Biochemist: What surface of the target, a chemotaxis protein from Bacillota, does this nanobody cover?

Target: MNASASKNLDNAYSNKAQAKVIAEELKVVTTLCNGISKRSDMFRDLLDKLNNVFIKLIDQLENIVSNSGTDYSKYTEKEQGIIAMAMSVAGAIKKVLDTPILTDDGKLTDESKTTHDEMTKYLEK

Starting nanobody: QVQLVESGGGLVQAEGSLRLSCLVSGDISSFYYIGWYRQAPGKQREFVARIFDDDDAAYADSVRGRFTISKDNSKKTLYLQMGSLQPEDTAVYYCRLRSYRSYWGQGTQVTVSS

Structural biologist: It covers a mostly helical face, where hydrophobic side chains lie among lysines, and reaches the end of the target chain. These structures and outcomes are computed, not measured, so real binding may differ. Numbering runs sequentially along each chain, without an antibody scheme. Each variant alters the baseline, the best nanobody so far, and is compared with it.

Biochemist: In CDR1, Phe31 hydrogen-bonds through its backbone to target Lys56. Does phenylalanine 31 to leucine make a better, worse or equivalent binder?

Structural biologist: A worse one, by prediction, with no reliable placement on the target. Leucine has the same backbone, so that contact doesn't explain the loss.

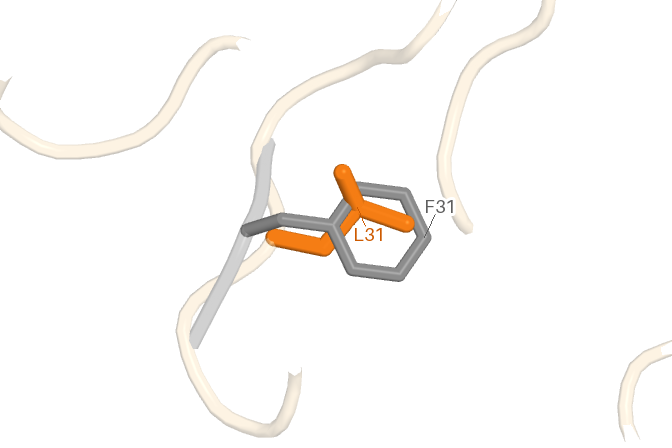
Phenylalanine 31 to leucine is overlaid on the baseline pose, old side chain gray and new orange, with no target residue, otherwise blue, near enough to draw. Each close-up shows one of several predicted models, with close polar atoms joined by dashes; the text counts only contacts that most of the models share.

Biochemist: Phe52, in CDR2, rests against target Lys49. Does phenylalanine 52 to glycine hurt or help?

Structural biologist: It hurts predicted binding, and the docking becomes uncertain. The ring probably supplies useful packing along the lysine's hydrocarbon stem, which glycine cannot replace.

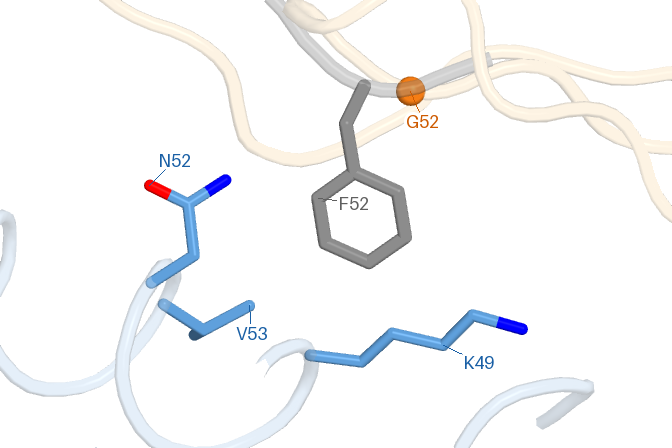
Phenylalanine 52 to glycine is shown with target Lys49, Asn52 and Val53.

Biochemist: Tyr33 in CDR1 touches target Val53 and hydrogen-bonds to the backbone of Leu123, while Arg96 in CDR3 bonds to that of Lys125. Should tyrosine 33 to histidine plus arginine 96 to isoleucine raise or reduce affinity?

Structural biologist: The pair is expected to reduce it. No dependable complex emerges. Histidine is shorter and isoleucine's side chain cannot hydrogen-bond, so either could loosen the hold on the target's tail.

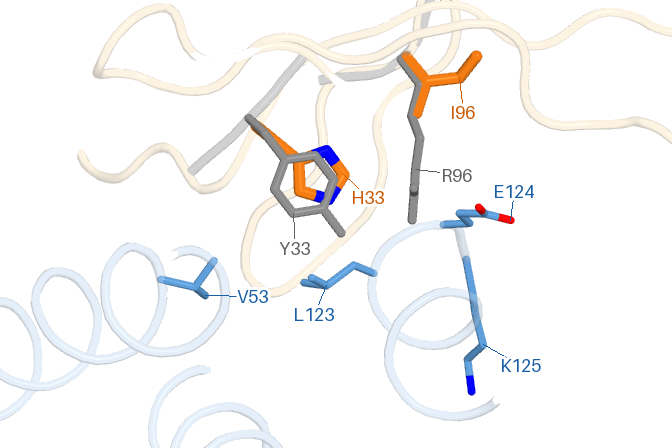
Tyrosine 33 to histidine and arginine 96 to isoleucine are overlaid on the baseline pose beside target Val53, Leu123, Glu124 and Lys125.

Biochemist: Tyr32 in CDR1 lies against target Val53, Lys56, Leu57 and Met85 and hydrogen-bonds to Gln60. Is it correct that tyrosine 32 to glycine outperforms the baseline?

Structural biologist: No, it is predicted to underperform, and its position is unresolved. Removing the ring probably uncovers a largely hydrophobic patch, besides sacrificing the hydroxyl's bond.

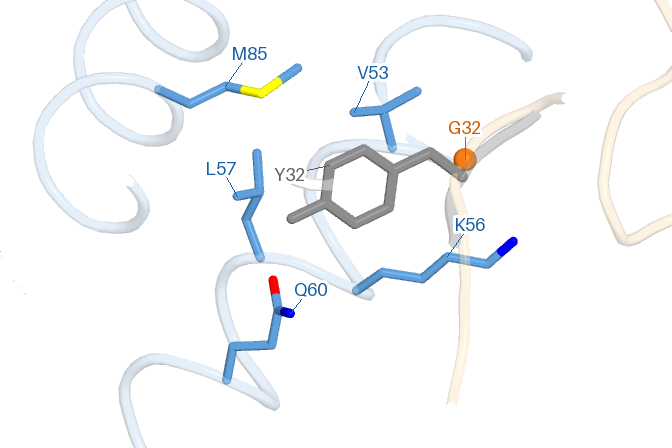
Tyrosine 32 to glycine is overlaid on the baseline pose among target Val53, Lys56, Leu57, Gln60 and Met85.

Biochemist: Asp54 in CDR2 only grazes target Asn52. Does aspartate 54 to glycine enhance binding?

Structural biologist: No, modelled binding falls, with no clear docking. So faint a contact explains little, though glycine may make the loop too flexible.

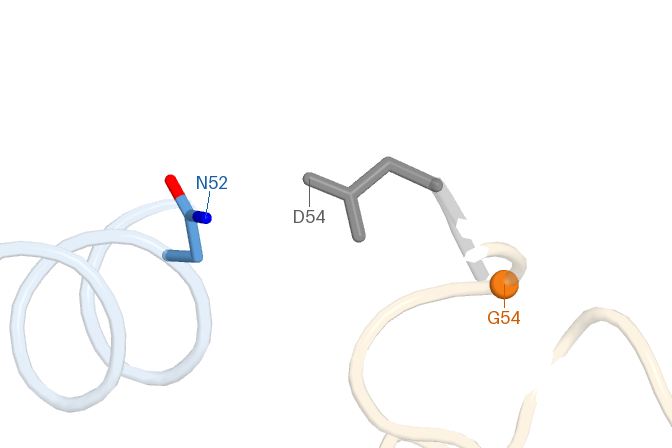
Aspartate 54 to glycine is shown with target Asn52.

Biochemist: Ala58 in CDR2 just brushes target Lys49, and Tyr100 in CDR3 leans on target Lys78, Gly81 and Ile82. Is alanine 58 to leucine with tyrosine 100 to arginine bad news for binding?

Structural biologist: Yes, the prediction is bad news, and it gives no trustworthy arrangement. Trading a ring for a positive charge beside Lys78 may be costly, but leucine's share is unknown.

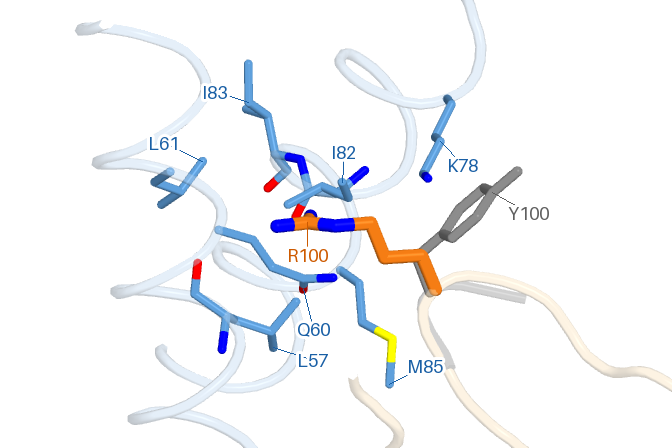
Tyrosine 100 to arginine is overlaid on the baseline pose near target residues including Lys78, Ile82 and Met85.

Biochemist: Asp56 in CDR2 sits near another negative charge, target Asp45. How does aspartate 56 to lysine rate: better, worse or equivalent?

Structural biologist: Worse, as computed, without a settled binding mode. Reversing the charge looks attractive beside Asp45, but target Lys49 is also close and may repel the new lysine.

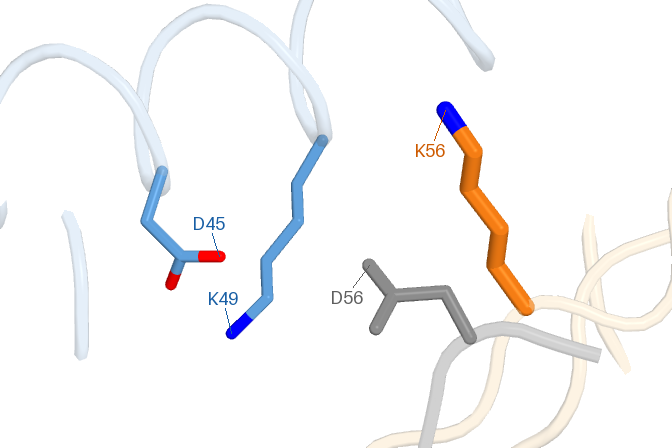
Aspartate 56 to lysine is shown with target Asp45 and Lys49.

Biochemist: Ser30 in CDR1 scarcely reaches target Gln60. Does serine 30 to aspartate hurt or help?

Structural biologist: It helps predicted binding. Asp30 forms a salt bridge with target Lys78, and elsewhere binder Asp56 no longer sits close to target Asp45. Better charge matching probably accounts for the gain, and this variant becomes the baseline.

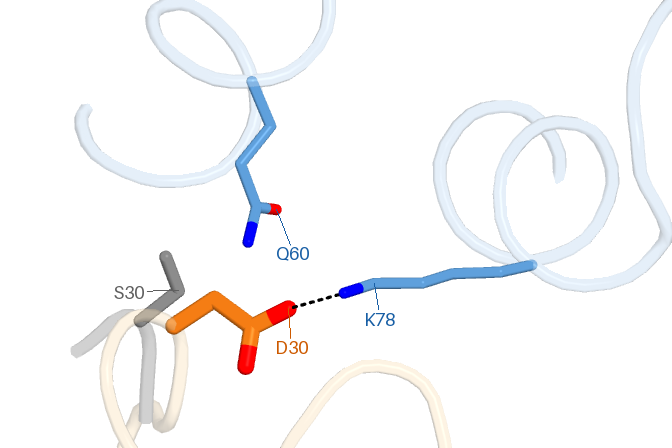
Serine 30 to aspartate is shown with target Gln60 and Lys78.

Biochemist: In CDR2, Arg50 contacts target Leu123 near the like-charged Lys49, and Asp54 grazes target Asn52. Should arginine 50 to lysine with aspartate 54 to threonine raise or reduce affinity?

Structural biologist: They are expected to raise it, and both join the baseline. Lys50 hydrogen-bonds to the target backbone at Leu123 and Lys125, while Thr54 nestles against Asn52 and hydrogen-bonds to it. Either change could be responsible.

Other contacts shift too. Binder Tyr37 gains a bond to the Lys125 backbone as binder Tyr33 loses its bond to Leu123, and binder Asp56 settles against Lys49, again near target Asp45.

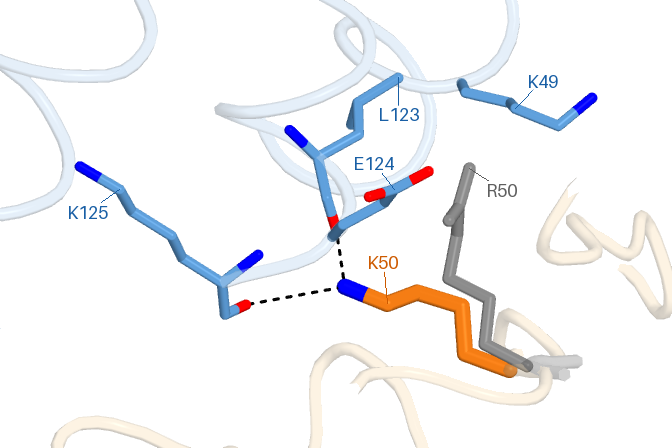
Arginine 50 to lysine is shown with target Lys49, Leu123, Glu124 and Lys125.

Biochemist: With Lys50 now holding the target backbone at Leu123 and Lys125, does lysine 50 to glutamine enhance binding?

Structural biologist: No, predicted binding drops sharply, and the nanobody cannot be placed reliably. Glutamine can donate hydrogen bonds, but it is neutral and shorter than lysine or arginine, suggesting that charge or reach matters here.

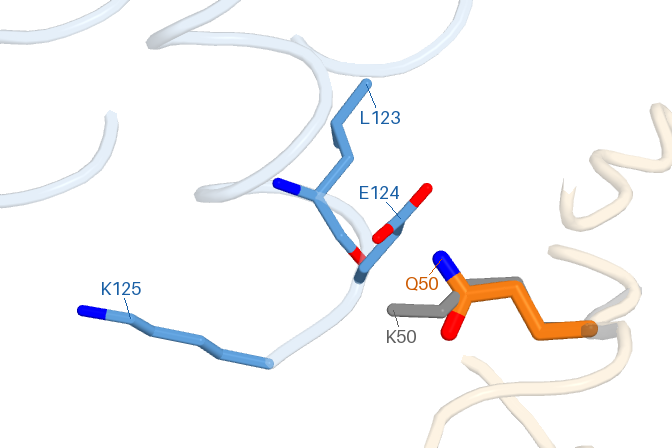
Lysine 50 to glutamine is overlaid on the baseline pose beside target Leu123, Glu124 and Lys125.

Biochemist: In CDR2, Asp56 lies near target Asp45 and forms a snug salt bridge with target Lys49, which also hydrogen-bonds to the backbone of binder Ala57. Is aspartate 56 to tryptophan with alanine 57 to leucine bad news?

Structural biologist: Yes, very bad news for modelled binding. Trp56 lies against target Asp48 and Lys49, but Leu57 hardly meets Lys49. The salt bridge and backbone bond are gone, as is binder Tyr33's packing against target Val53. Added bulk apparently cannot replace those interactions, though neither change can be blamed alone.

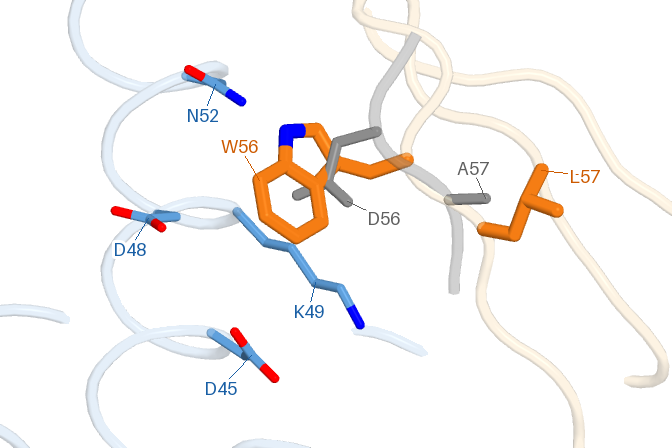
Aspartate 56 to tryptophan and alanine 57 to leucine are shown with target Asp45, Asp48, Lys49 and Asn52.

Biochemist: Lys50 bonds to the target's tail, and Asp56 pairs with target Lys49. Is lysine 50 to glutamine with aspartate 56 to proline better, worse or equivalent?

Structural biologist: Far worse in the prediction, with no credible docking. Both charged interactions are presumably lost, but glutamine alone already does great damage, so proline's effect is unclear.

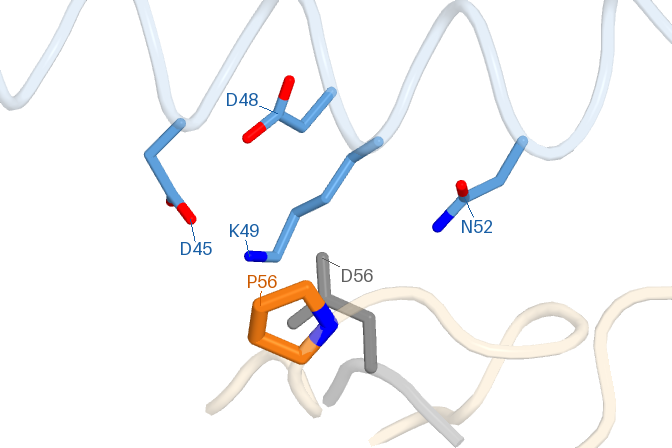
Aspartate 56 to proline is overlaid on the baseline pose beside target Asp45, Asp48, Lys49 and Asn52.

Biochemist: In this baseline, Tyr100 of CDR3 rests on target Lys78. Does tyrosine 100 to alanine hurt or help?

Structural biologist: It is predicted to hurt badly, leaving the complex ill-defined. A methyl group probably cannot cover the lysine's stem as a ring does, which also fits the earlier loss when arginine takes this position.

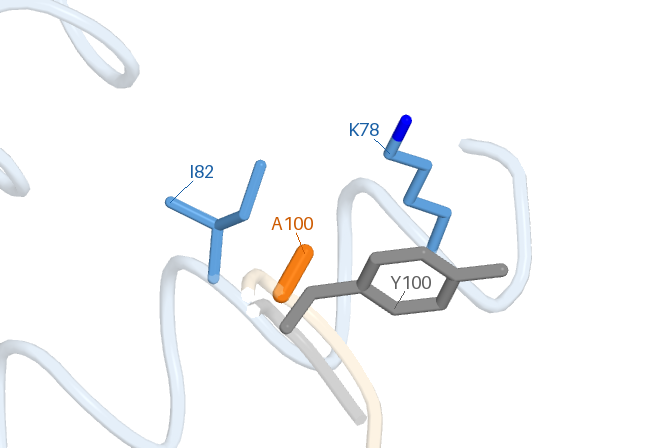
Tyrosine 100 to alanine is shown with target Lys78 and Ile82.

Biochemist: Ser99 in CDR3 makes only glancing contact with target Met85. Should serine 99 to proline raise or reduce affinity?

Structural biologist: It is expected to reduce it greatly, and no convincing fit appears. That contact hardly explains it. Proline restricts the backbone and may displace the binder's neighbouring Arg98 and Tyr100.

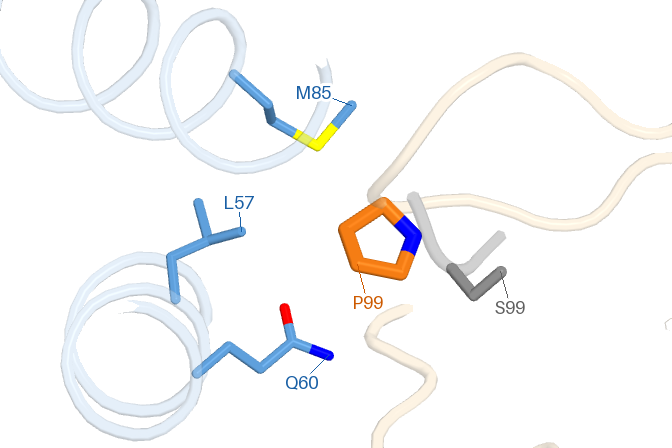
Serine 99 to proline is shown with target Leu57, Gln60 and Met85.

Biochemist: Ala58 in CDR2 now sits against target Lys49. Is it correct that alanine 58 to phenylalanine outperforms the baseline?

Structural biologist: Yes, it does in the prediction, and it becomes the baseline. Phe58 spans target Lys49, Leu123 and Glu124. Binder Asp56 gains a hydrogen bond to target Asn52 and moves clear of Asp45, although it and binder Tyr33 lose some packing. The ring probably fills space that alanine leaves open. The earlier leucine comes paired with another change, so it doesn't tell us whether an aromatic is essential.

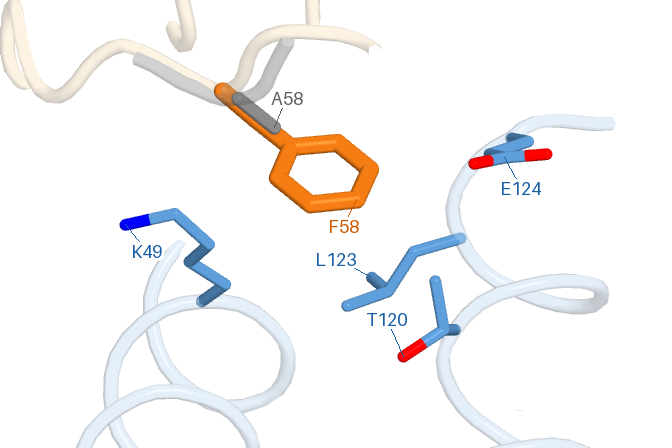
Alanine 58 to phenylalanine is shown with target Lys49, Thr120, Leu123 and Glu124.

Biochemist: Asp30 in CDR1 now only skims target Lys56, Gln60 and Lys78, while Phe52 in CDR2 presses on target Lys49, Asn52 and Val53. Does aspartate 30 to glycine with phenylalanine 52 to tyrosine enhance binding?

Structural biologist: No, computed binding is much weaker, and the placement is uncertain. The added hydroxyl may crowd a tight site, or glycine may loosen CDR1 and remove a helpful charge. The effects cannot be separated.

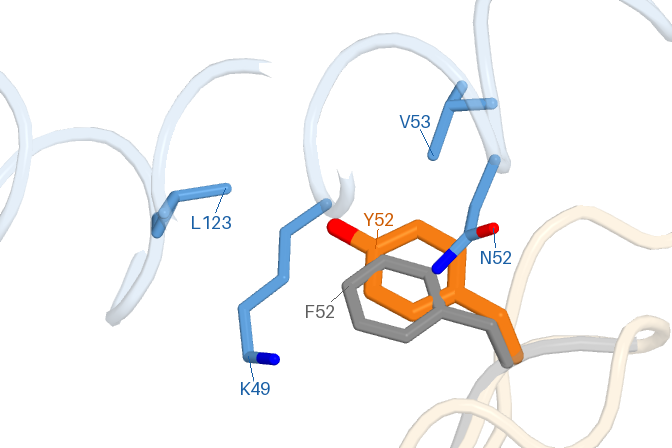
Phenylalanine 52 to tyrosine is overlaid on the baseline pose beside target Lys49, Asn52, Val53 and Leu123.

Biochemist: Which design is best overall?

Structural biologist: The one combining serine 30 to aspartate, arginine 50 to lysine, aspartate 54 to threonine and alanine 58 to phenylalanine. It is predicted to bind far better than the starting nanobody, with a confidently modelled interface.

Its sequence is: QVQLVESGGGLVQAEGSLRLSCLVSGDISDFYYIGWYRQAPGKQREFVAKIFDTDDAFYADSVRGRFTISKDNSKKTLYLQMGSLQPEDTAVYYCRLRSYRSYWGQGTQVTVSS

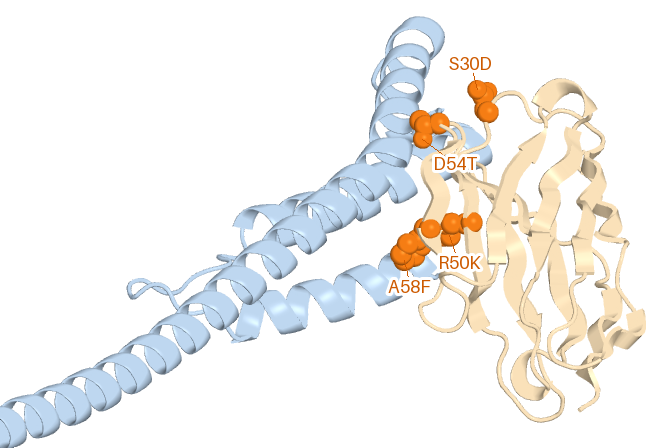
The whole final complex shows the target in pale blue and the binder in pale orange, with side chains that differ from the start as orange spheres.

Biochemist: What does this target want from a binder?

Structural biologist: The predictions favor aromatic rings over its hydrophobic patches and lysine stems. Binder Tyr32 covers the patch around target Val53, Leu57 and Met85, binder Phe52 and Phe58 both meet target Lys49, and binder Tyr100 lies on target Lys78.

They also favor hydrogen-bond donors facing the target backbone from Leu123 to Lys125, notably binder Lys50, accompanied by Tyr33, Tyr37 and Arg96. The binder's Asp53 and Asp56 pair with target Lys56 and Lys49 respectively, and its small, polar Thr54 meets target Asn52. Aspartate is preferred to serine at binder position 30, although its salt bridge does not persist.

In the binder, the predictions argue against stripping the rings at 32, 52 or 100, and against leucine at 31, glutamine at 50, glycine at 54, lysine at 56 and proline at 99. Even loop positions with little direct contact call for caution with glycine and proline.